# Computed effects of minibinder mutations at a cyanobacterial NUDIX hydrolase

Target, a NUDIX hydrolase from Cyanobacteriota: MAKITTLSIPQSAVIPYRIQDGKLEILLITSSGGKRWIIPKGMIEIFMKPHDSAAKEAWEEAGVVGEVSETPIGTYSYKKSGCTFLVEVFALRVDTVFHHWPEAKIRKREWLSYKQAIKRIEESDLKQILLEFPLHIMSV

Starting minibinder, 89 residues: MSAKEELIAALNDFEESLNFIVKLSKYYFDKISTFIKNMGKDDDDDGKQDIKVLIYIIKSFMVELANAIDMYKEMKERFKKSLIKFLLQ

Folding the sequences together gives this model.
Amino acid sequence: MAKITTLSIPQSAVIPYRIQDGKLEILLITSSGGKRWIIPKGMIEIFMKPHDSAAKEAWEEAGVVGEVSETPIGTYSYKKSGCTFLVEVFALRVDTVFHHWPEAKIRKREWLSYKQAIKRIEESDLKQILLEFPLHIMSV
Amino acid sequence: MSAKEELIAALNDFEESLNFIVKLSKYYFDKISTFIKNMGKDDDDDGKQDIKVLIYIIKSFMVELANAIDMYKEMKERFKKSLIKFLLQ
């Protein structure tokens, strides 16, 4: 008996970070409308692994390149425009910050202390992932 | 099972395969129309991402519709065979 499969839209995202003088810093970017501070996120590219797609978004939106975790550090869902989105979140240890990048003209970016990044993020499910973030990057 | 019972079952399955196509189309047209109506209304609406999402919804519909059409074709053939068997008894 055929059944309608509930539509879910796959996205991937990264939390870009660095260790500066022994302190964890997070890179945030503005939303395309400029009103909120977010992490790089987008639709998972066809024929691309989720973590590679998320790293590509980090380059396009934030102008950063580095080592992305191969497994997600968290997932969350949200509803927008009548659709459910499922977001896989990865950690990106930033190696290079480029001065020119694809979305530089429409996005601002800012390095924040870990504590300030938590306060800046408005999305509660993402805030929860960020609260657990140090455990994921230090569990070696 | 008698030829008559097989024919009635095949007819019911054939009808259900058509009903599923209608239900699937209504589900996806609702998703597509709702998404289009809300495009560009949110601070987080990147037009590039919105287009990618819309394409994904449409592709999902086309895949599900192709599967539903294959089922319809199968149920139609089962009905035809059951009808011939019933008429030749």

All structures and binding outcomes reported here were calculated by computer; none was measured in the laboratory.

## The two helices against Ile4, Ile9 and Met43

The first design carried K23D+V53A. Predicted binding affinity following these mutations was higher than for the starting sequence, and both were carried forward into the parent sequence. On helix 1, Lys23 had packed against the target's Ile4, whereas Asp23 made only slight contact with it. On helix 2, Val53 had touched the target's Ile9, Met43 and Phe85; Ala53 kept the last two. Elsewhere, the binder's Phe35 gained contact with the target's Phe85, and Asp50 formed a salt bridge with the target's Lys80. The smaller alanine may have allowed a closer fit, but the two mutations were not separated.

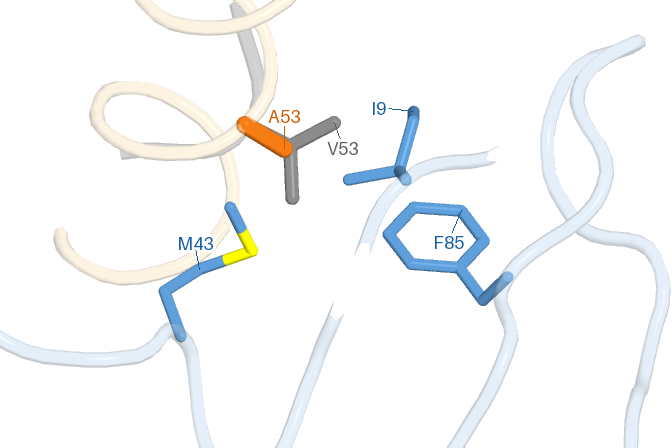
V53A on helix 2, with the old side chain in gray, the new one in orange and the target's Ile9, Met43 and Phe85 in blue. These views use one predicted model apiece and draw its polar contacts as dashes; some don't hold up in repeat predictions, and the text doesn't count them.

The next design combined D23Y+T34N, both on helix 1. The change was predicted to hurt binding, so the parent sequence stayed as it was. Tyr23 packed on the target's Ile4, and the Asn34 side chain hydrogen-bonded to the backbone of the target's Ser81, where Thr34 had made only marginal contact. Against these gains, the binder's Asp42 lost its contact with the target's Lys80. The contacts do not readily explain the result.

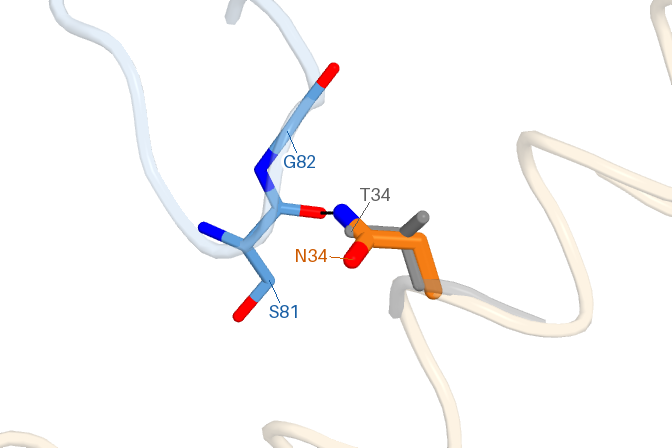
T34N on helix 1, shown with the target's Ser81 and Gly82.

F20T+I57F altered one residue on each helix. With both in place, predicted binding to the target was much weaker than for the parent sequence. Phe20 had packed on the target's Ala2, Lys3 and Ile4; Thr20 reached only Ala2. Phe57 kept Ile57's contacts with the target's Leu7 and Ile9 and added Cys83. The binder's Lys31 lost its packing on Leu7. Threonine's smaller, more polar side chain probably covered less of the target's N-terminal segment, although the larger Phe57 may also have contributed.

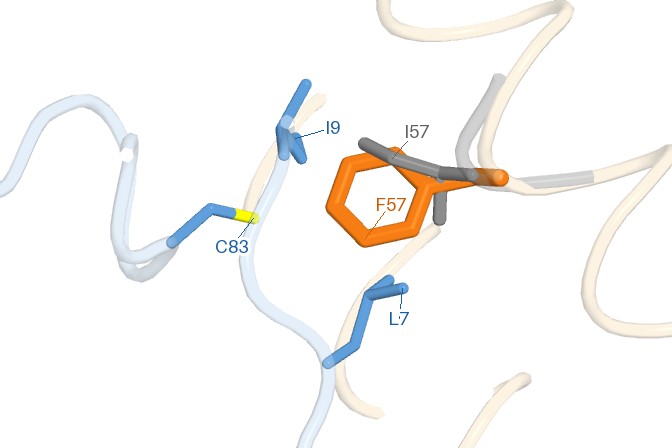
I57F on helix 2, shown with the target's Leu7, Ile9 and Cys83.

## The acidic loop and the surfaces beside it

F35V+D42L+Q49H spanned helix 1, the loop and helix 2. The combination was predicted to be strongly unfavorable for binding, and the binder shifted on the target. Val35 only grazed the target's Ser81 and Cys83, while Leu42 lost Asp42's contact with Lys80. Gln49 had packed on the target's Gly42 and hydrogen-bonded to Glu57 and the Met43 backbone; His49 instead met Tyr78, Lys80 and Phe85. Valine's smaller, non-aromatic side chain may have left Phe35's site poorly filled, but the three effects cannot be separated.

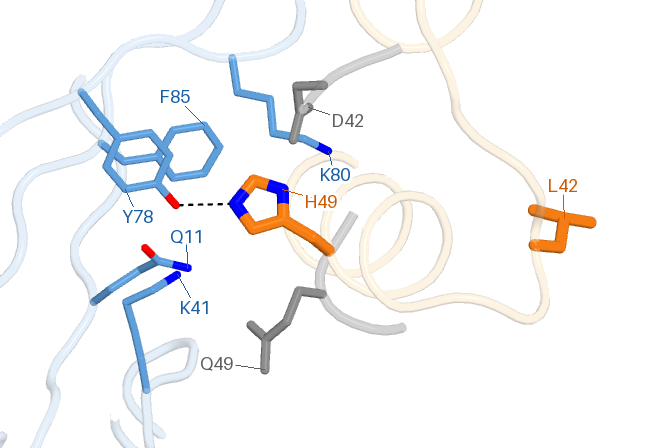
Q49H and D42L, with the old binder laid onto the new pose, near the target's Gln11, Lys41, Tyr78, Lys80 and Phe85.

F20M+T34N+D43L again combined helix 1 with the loop. Predicted binding affinity was much lower than for the parent sequence, and the model of the complex was too uncertain to interpret new contacts. In the parent, Asp43 formed a salt bridge with the target's Arg36 and hydrogen bonds with its Ser31 to Lys35 segment. Leucine has neither the charge nor the polar groups to replace these, a plausible though unisolated cause.

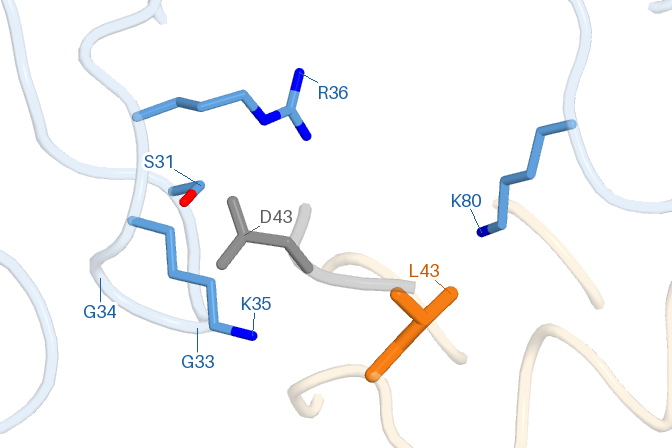
D43L in the loop, with the variant laid onto the earlier design's pose, near the target's Ser31, Gly33, Gly34, Lys35, Arg36 and Lys80.

F20V+F35Y+K52F replaced three contacting residues. Together they were predicted to do almost nothing to binding, and the parent sequence was retained. Val20 made only faint contact with the target's Met1 and Ala2. Tyr35 kept Phe35's packing on Ser81 and Phe85 and added Cys83. Phe52 still packed on the target's Met43 but lost Lys52's salt bridge with Glu45. Tyr35 preserved an aromatic ring at that site, which may have helped offset losses elsewhere.

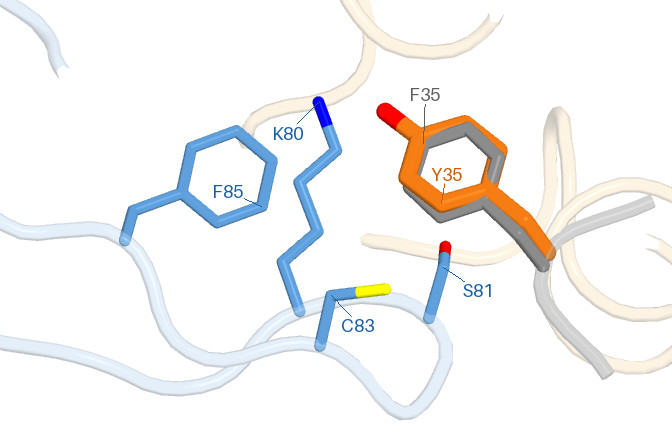
F35Y on helix 1, shown with the target's Lys80, Ser81, Cys83 and Phe85.

L24F+D46S paired a helix 1 mutation with one in the loop. With them in place, predicted binding was weaker than for the parent sequence. Phe24 still packed on the target's Ile4. Asp46 had sat near the like-charged Glu103 of the target, and Ser46 barely reached Ser32. The neighboring Asp45 exchanged its salt bridge with the target's Lys80 for one with Arg107, and moved close to the like-charged Glu61. That rearrangement of charges may account for part of the loss.

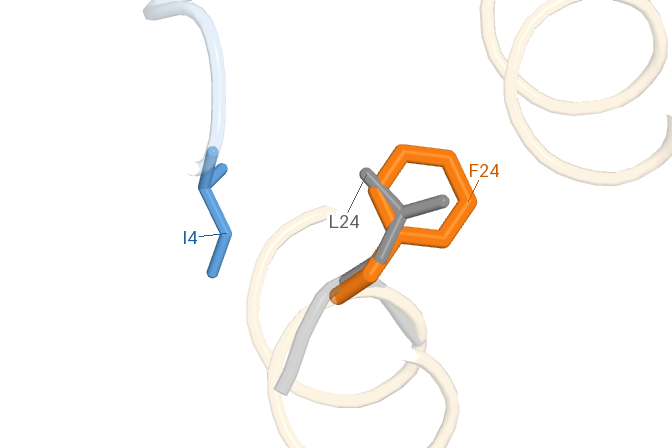
L24F on helix 1, shown with the target's Ile4.

## The helix contacts around Leu7, Ile9 and Ser81

K31G+K52R+I57L affected both helices. The combination was predicted to be strongly unfavorable for binding. Gly31 lost the Lys31 side chain's hydrogen bond to the backbone of the target's Gly82 and nearly all contact with Leu7. Arg52 kept Lys52's packing on Met43 and salt bridge with Glu45, and added another with Glu57. Leu57 kept the target's Leu7 and Ile9 and gained Cys83. Because glycine has no side chain to replace the lysine's contacts, K31G was a likely contributor, though not an isolated one.

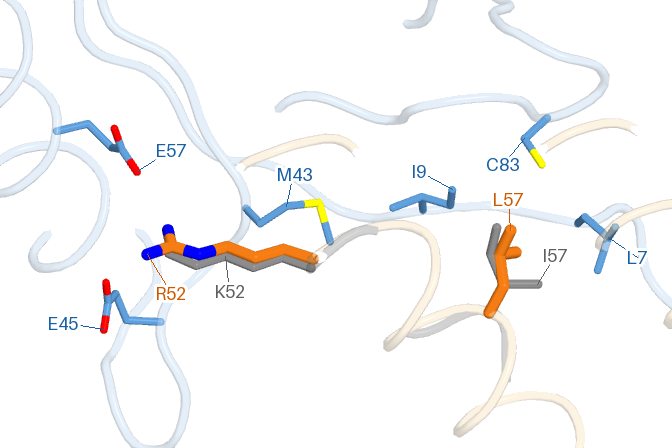
K52R and I57L on helix 2, shown with the target's Leu7, Ile9, Met43, Glu45, Glu57 and Cys83.

Y27N+F35Y+M71L came next. Predicted binding affinity was lower than for the parent sequence. Tyr27 had packed on the target's Ile4 and Leu7 and hydrogen-bonded to the Leu7 backbone; Asn27 kept only Ile4. Tyr35 again retained Ser81 and Phe85 and added Cys83, while Leu71 touched Ala2 only lightly. The binder's Lys31 also lost its hydrogen bond to Gly82. Asparagine's smaller, non-aromatic side chain may have been the main weakness.

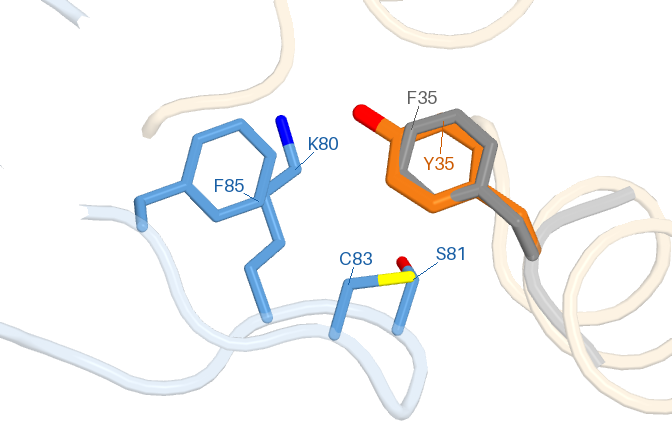
F35Y on helix 1, in the design with Y27N and M71L, shown with the target's Lys80, Ser81, Cys83 and Phe85.

F35H+Y56L changed an aromatic residue on each helix. The pair was predicted to hurt binding badly, and no reliable arrangement of the complex emerged. In the parent, Phe35 packed on the target's Ser81 and Phe85, and Tyr56 covered Ile9, Pro10 and Met43. Both replacements gave up a large aromatic surface, a possible reason for the loss, but the uncertain model left their new contacts unknown.

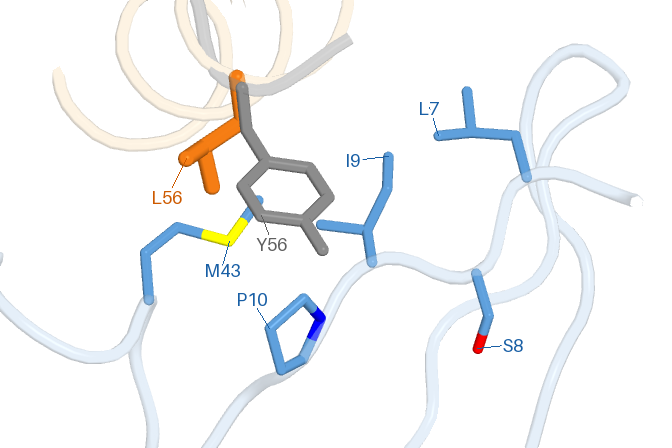
Y56L on helix 2, shown with the target's Leu7, Ser8, Ile9, Pro10 and Met43.

F20Y+Y27L+F35L changed three aromatic positions along helix 1. With these mutations, predicted binding was much weaker than for the parent sequence. Tyr20 packed on the target's Met1 and Ile4. Leu27 kept Ile4 but lost both the packing and the hydrogen bond at Leu7, and Leu35 made only slight contact with Ser81. In the loop, Asp44 took over some of Asp43's contacts. Leucine's nonpolar side chain could not replace the Tyr27 hydrogen bond, which probably contributed.

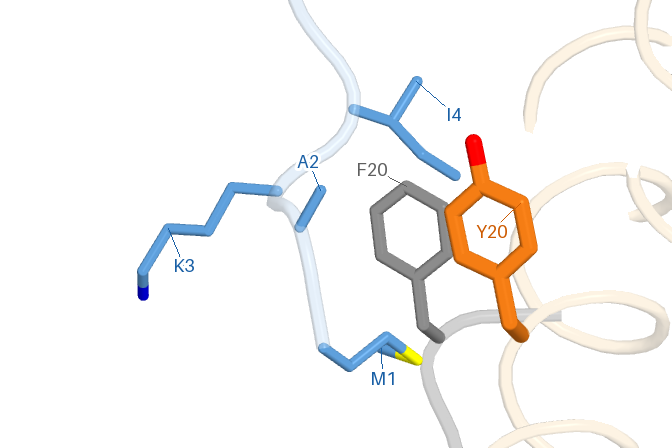
F20Y on helix 1, shown with the target's Met1, Ala2, Lys3 and Ile4.

L24T+S60T introduced a threonine on each helix. The pair was predicted to be neutral for binding, so neither was carried forward. Thr24 largely lost Leu24's packing on the target's Ile4, while Thr60 packed on Leu7, which Ser60 had hardly reached. Threonine's extra methyl group at position 60 may have compensated for the smaller side chain at position 24.

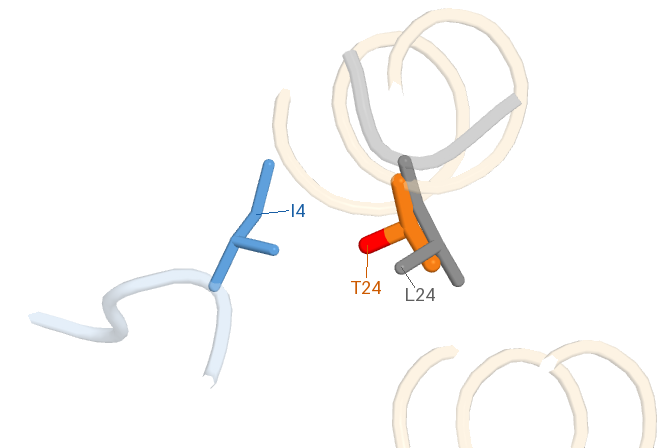
L24T on helix 1, shown with the target's Ile4.

D23L+N38K+I57E mixed hydrophobic and charged replacements. Predicted binding affinity was much lower than for the parent sequence, and the binder changed position. Leu23 still made little contact with the target's Ile4, and Lys38 kept Asn38's packing on Ser81. Glu57 retained Ile9 and gained Cys83 but lost Leu7, as did the binder's Tyr27 and Tyr28. A charged side chain was probably a poor match for this hydrophobic patch.

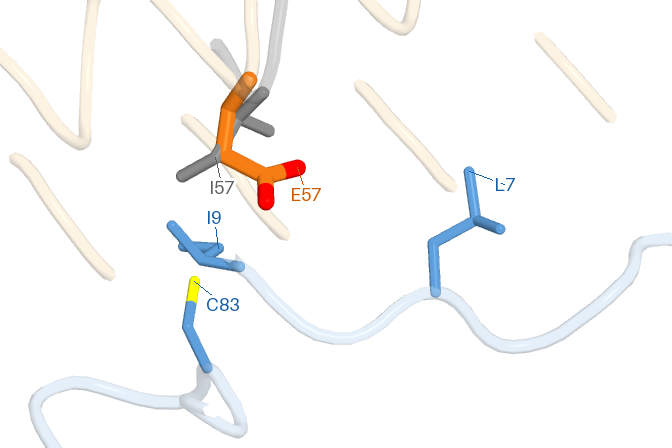
I57E on helix 2, shown with the target's Leu7, Ile9 and Cys83.

## The polar site near Met43 and Glu57

F20D+D44S+Q49H acted on both helices and the loop. The change was predicted to hurt binding. Asp20 made only light contact with the target's Met1, Ala2 and Lys3. Ser44 lost Asp44's salt bridges with Arg36 and Lys41, gaining a hydrogen bond to Lys80. His49 kept the hydrogen bond to the Met43 backbone but lost the one to Glu57. Neutral serine could not replace the aspartate's charge pairing, one likely cause among several.

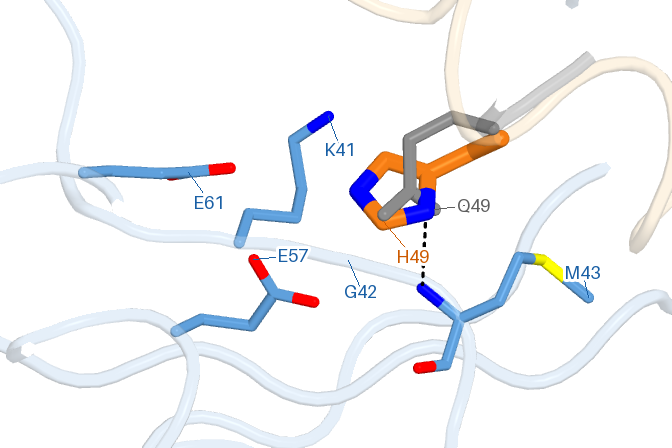
Q49H on helix 2, shown with the target's Lys41, Gly42, Met43, Glu57 and Glu61.

F35H+Q49E+I57V also spanned both helices. With all three in place, predicted binding was weaker than for the parent sequence. His35 only brushed the target's Ser81 and Cys83, while Val57 still packed on Leu7 and Ile9. Glu49 kept the hydrogen bond to the Met43 backbone but replaced the one to Glu57 with a close approach of like charges. That repulsion plausibly contributed, alongside the poorer contact at position 35.

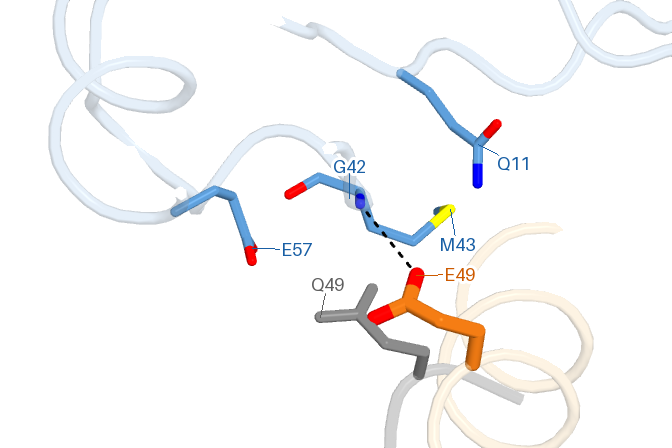
Q49E on helix 2, shown with the target's Gln11, Gly42, Met43 and Glu57.

L24Y+Q49I was then modeled. The pair was predicted to be unfavorable for binding. Tyr24 kept its packing on the target's Ile4 and its side chain added a hydrogen bond to the Thr5 backbone. Ile49, however, made only weak contact with Gln11 and Met43. Isoleucine's nonpolar side chain could not form either of the hydrogen bonds made by Gln49, a likely reason for the loss.

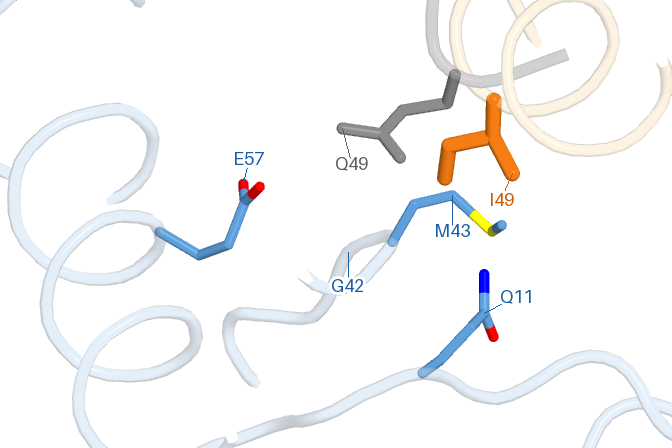
Q49I on helix 2, shown with the target's Gln11, Gly42, Met43 and Glu57.

F20Y+D50K changed one residue on each helix. Predicted binding affinity was essentially unchanged, and the parent sequence was kept. Tyr20 still packed on the target's Ala2 and Ile4. Lys50 gave up Asp50's salt bridge with the target's Lys80 but formed a hydrogen bond with Ser81. This new polar contact may have offset the lost charge pairing.

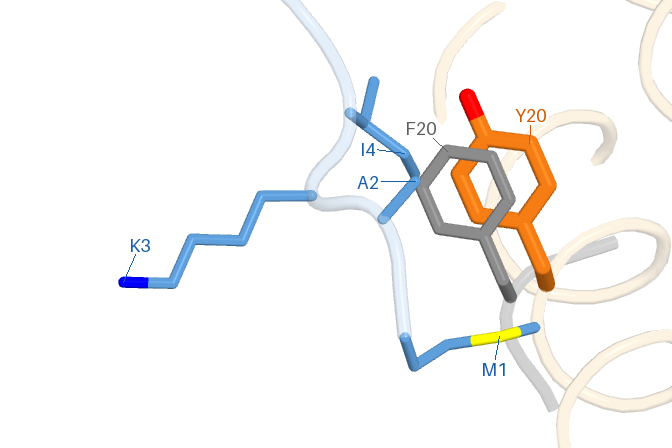
F20Y on helix 1, in the design with D50K, shown with the target's Met1, Ala2, Lys3 and Ile4.

## The loop at Lys35 and the helix periphery

D43E+G47P+S60T joined a loop mutation to two on helix 2. The combination was predicted to help binding, and all three mutations entered the parent sequence. Glu43 gave up Asp43's hydrogen bonds and its salt bridge with the target's Arg36, but packed on Lys35 and formed a salt bridge with it. The binder's Asp44 took up hydrogen bonds to Ser31 and to the backbone of Gly33 and Gly34. Pro47 touched nothing on the target, and Thr60 barely met Leu7. Glu43's retained negative charge suited the basic Lys35, but the gain cannot be assigned to any one mutation.

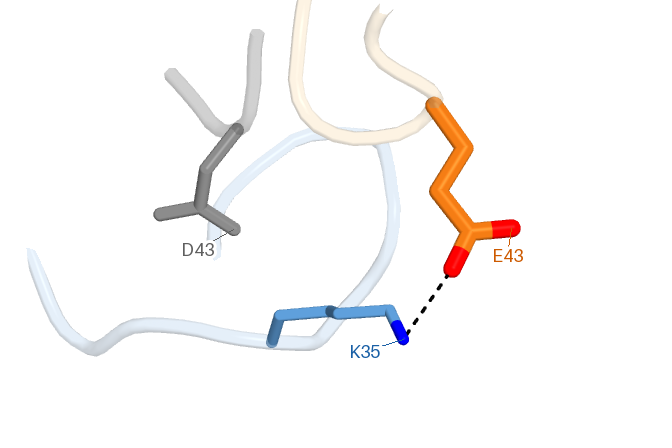
D43E in the loop, with the old binder laid onto the new pose, shown with the target's Lys35.

S33A+I58V+M71L was tested on this updated parent. With these mutations, predicted binding was about the same as for the parent sequence, which was kept. Residues 33 and 58 had no steady contact with the target before or after the change, and Leu71 made only slight contact with Ala2. The near absence of interface changes fits the neutral outcome.

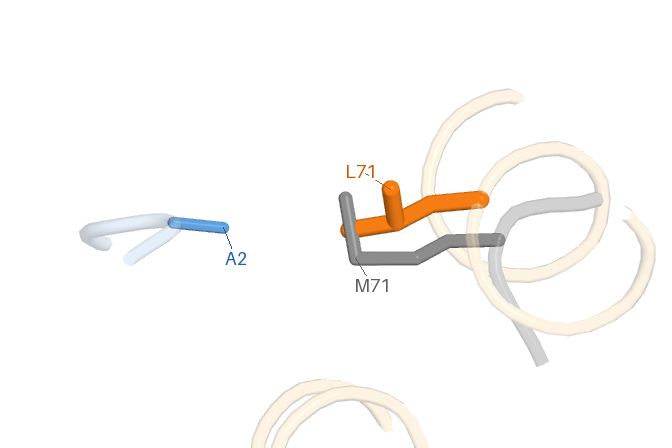
M71L on helix 2, shown with the target's Ala2.

## The best sequence

The best design was the starting sequence with K23D, V53A, D43E, G47P and S60T, and its predicted binding was stronger than that of the start.

Final minibinder: MSAKEELIAALNDFEESLNFIVDLSKYYFDKISTFIKNMGKDEDDDPKQDIKALIYIIKTFMVELANAIDMYKEMKERFKKSLIKFLLQ

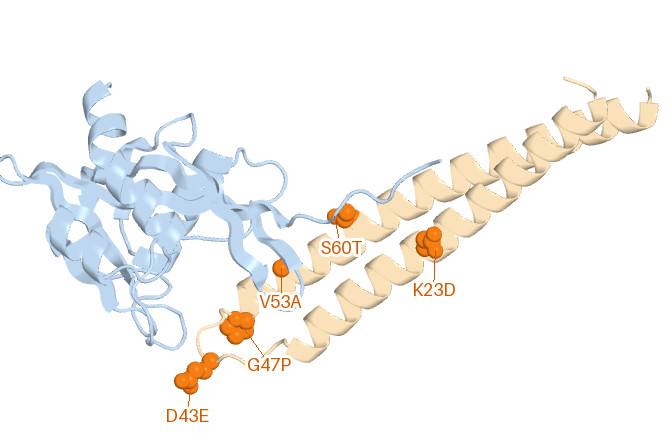
The whole final complex, with the target in pale blue, the binder in pale orange and the side chains that differ from the start shown as orange spheres.

## What this target wants from a binder

The predictions favored a hydrophobic, largely aromatic helix 1 against the target's N-terminal segment and Ser81. Tyr27 combined packing with a hydrogen bond at Leu7, and both designs that replaced it weakened. At position 35, designs with valine, leucine or histidine all lost predicted affinity; tyrosine appeared in one neutral and one weaker design, so an aromatic ring looks preferable. Positions 20 and 24 seemed more tolerant, since some substitutions there occurred in neutral designs.

On helix 2, the predictions favored keeping Ile57 against Leu7 and Ile9, and Gln49 for its hydrogen bonds near Met43 and Glu57. Every design that changed either one weakened, though always alongside other mutations. Ala53 belonged to an improved pair, and Tyr56 is best kept, with the caution that its only replacement gave an uncertain model.

The loop called for acidic side chains facing the target's Arg36, Lys35, Lys41 and Lys80. Glutamate at position 43 appeared in an improved design, whereas leucine there, or serine at position 44, appeared in weaker ones. The predictions advise against removing these charges, placing a charge at position 57, or putting an acid at position 49 beside the target's Glu57. Since nearly all the mutations were combined, these preferences remain provisional until each is tested alone.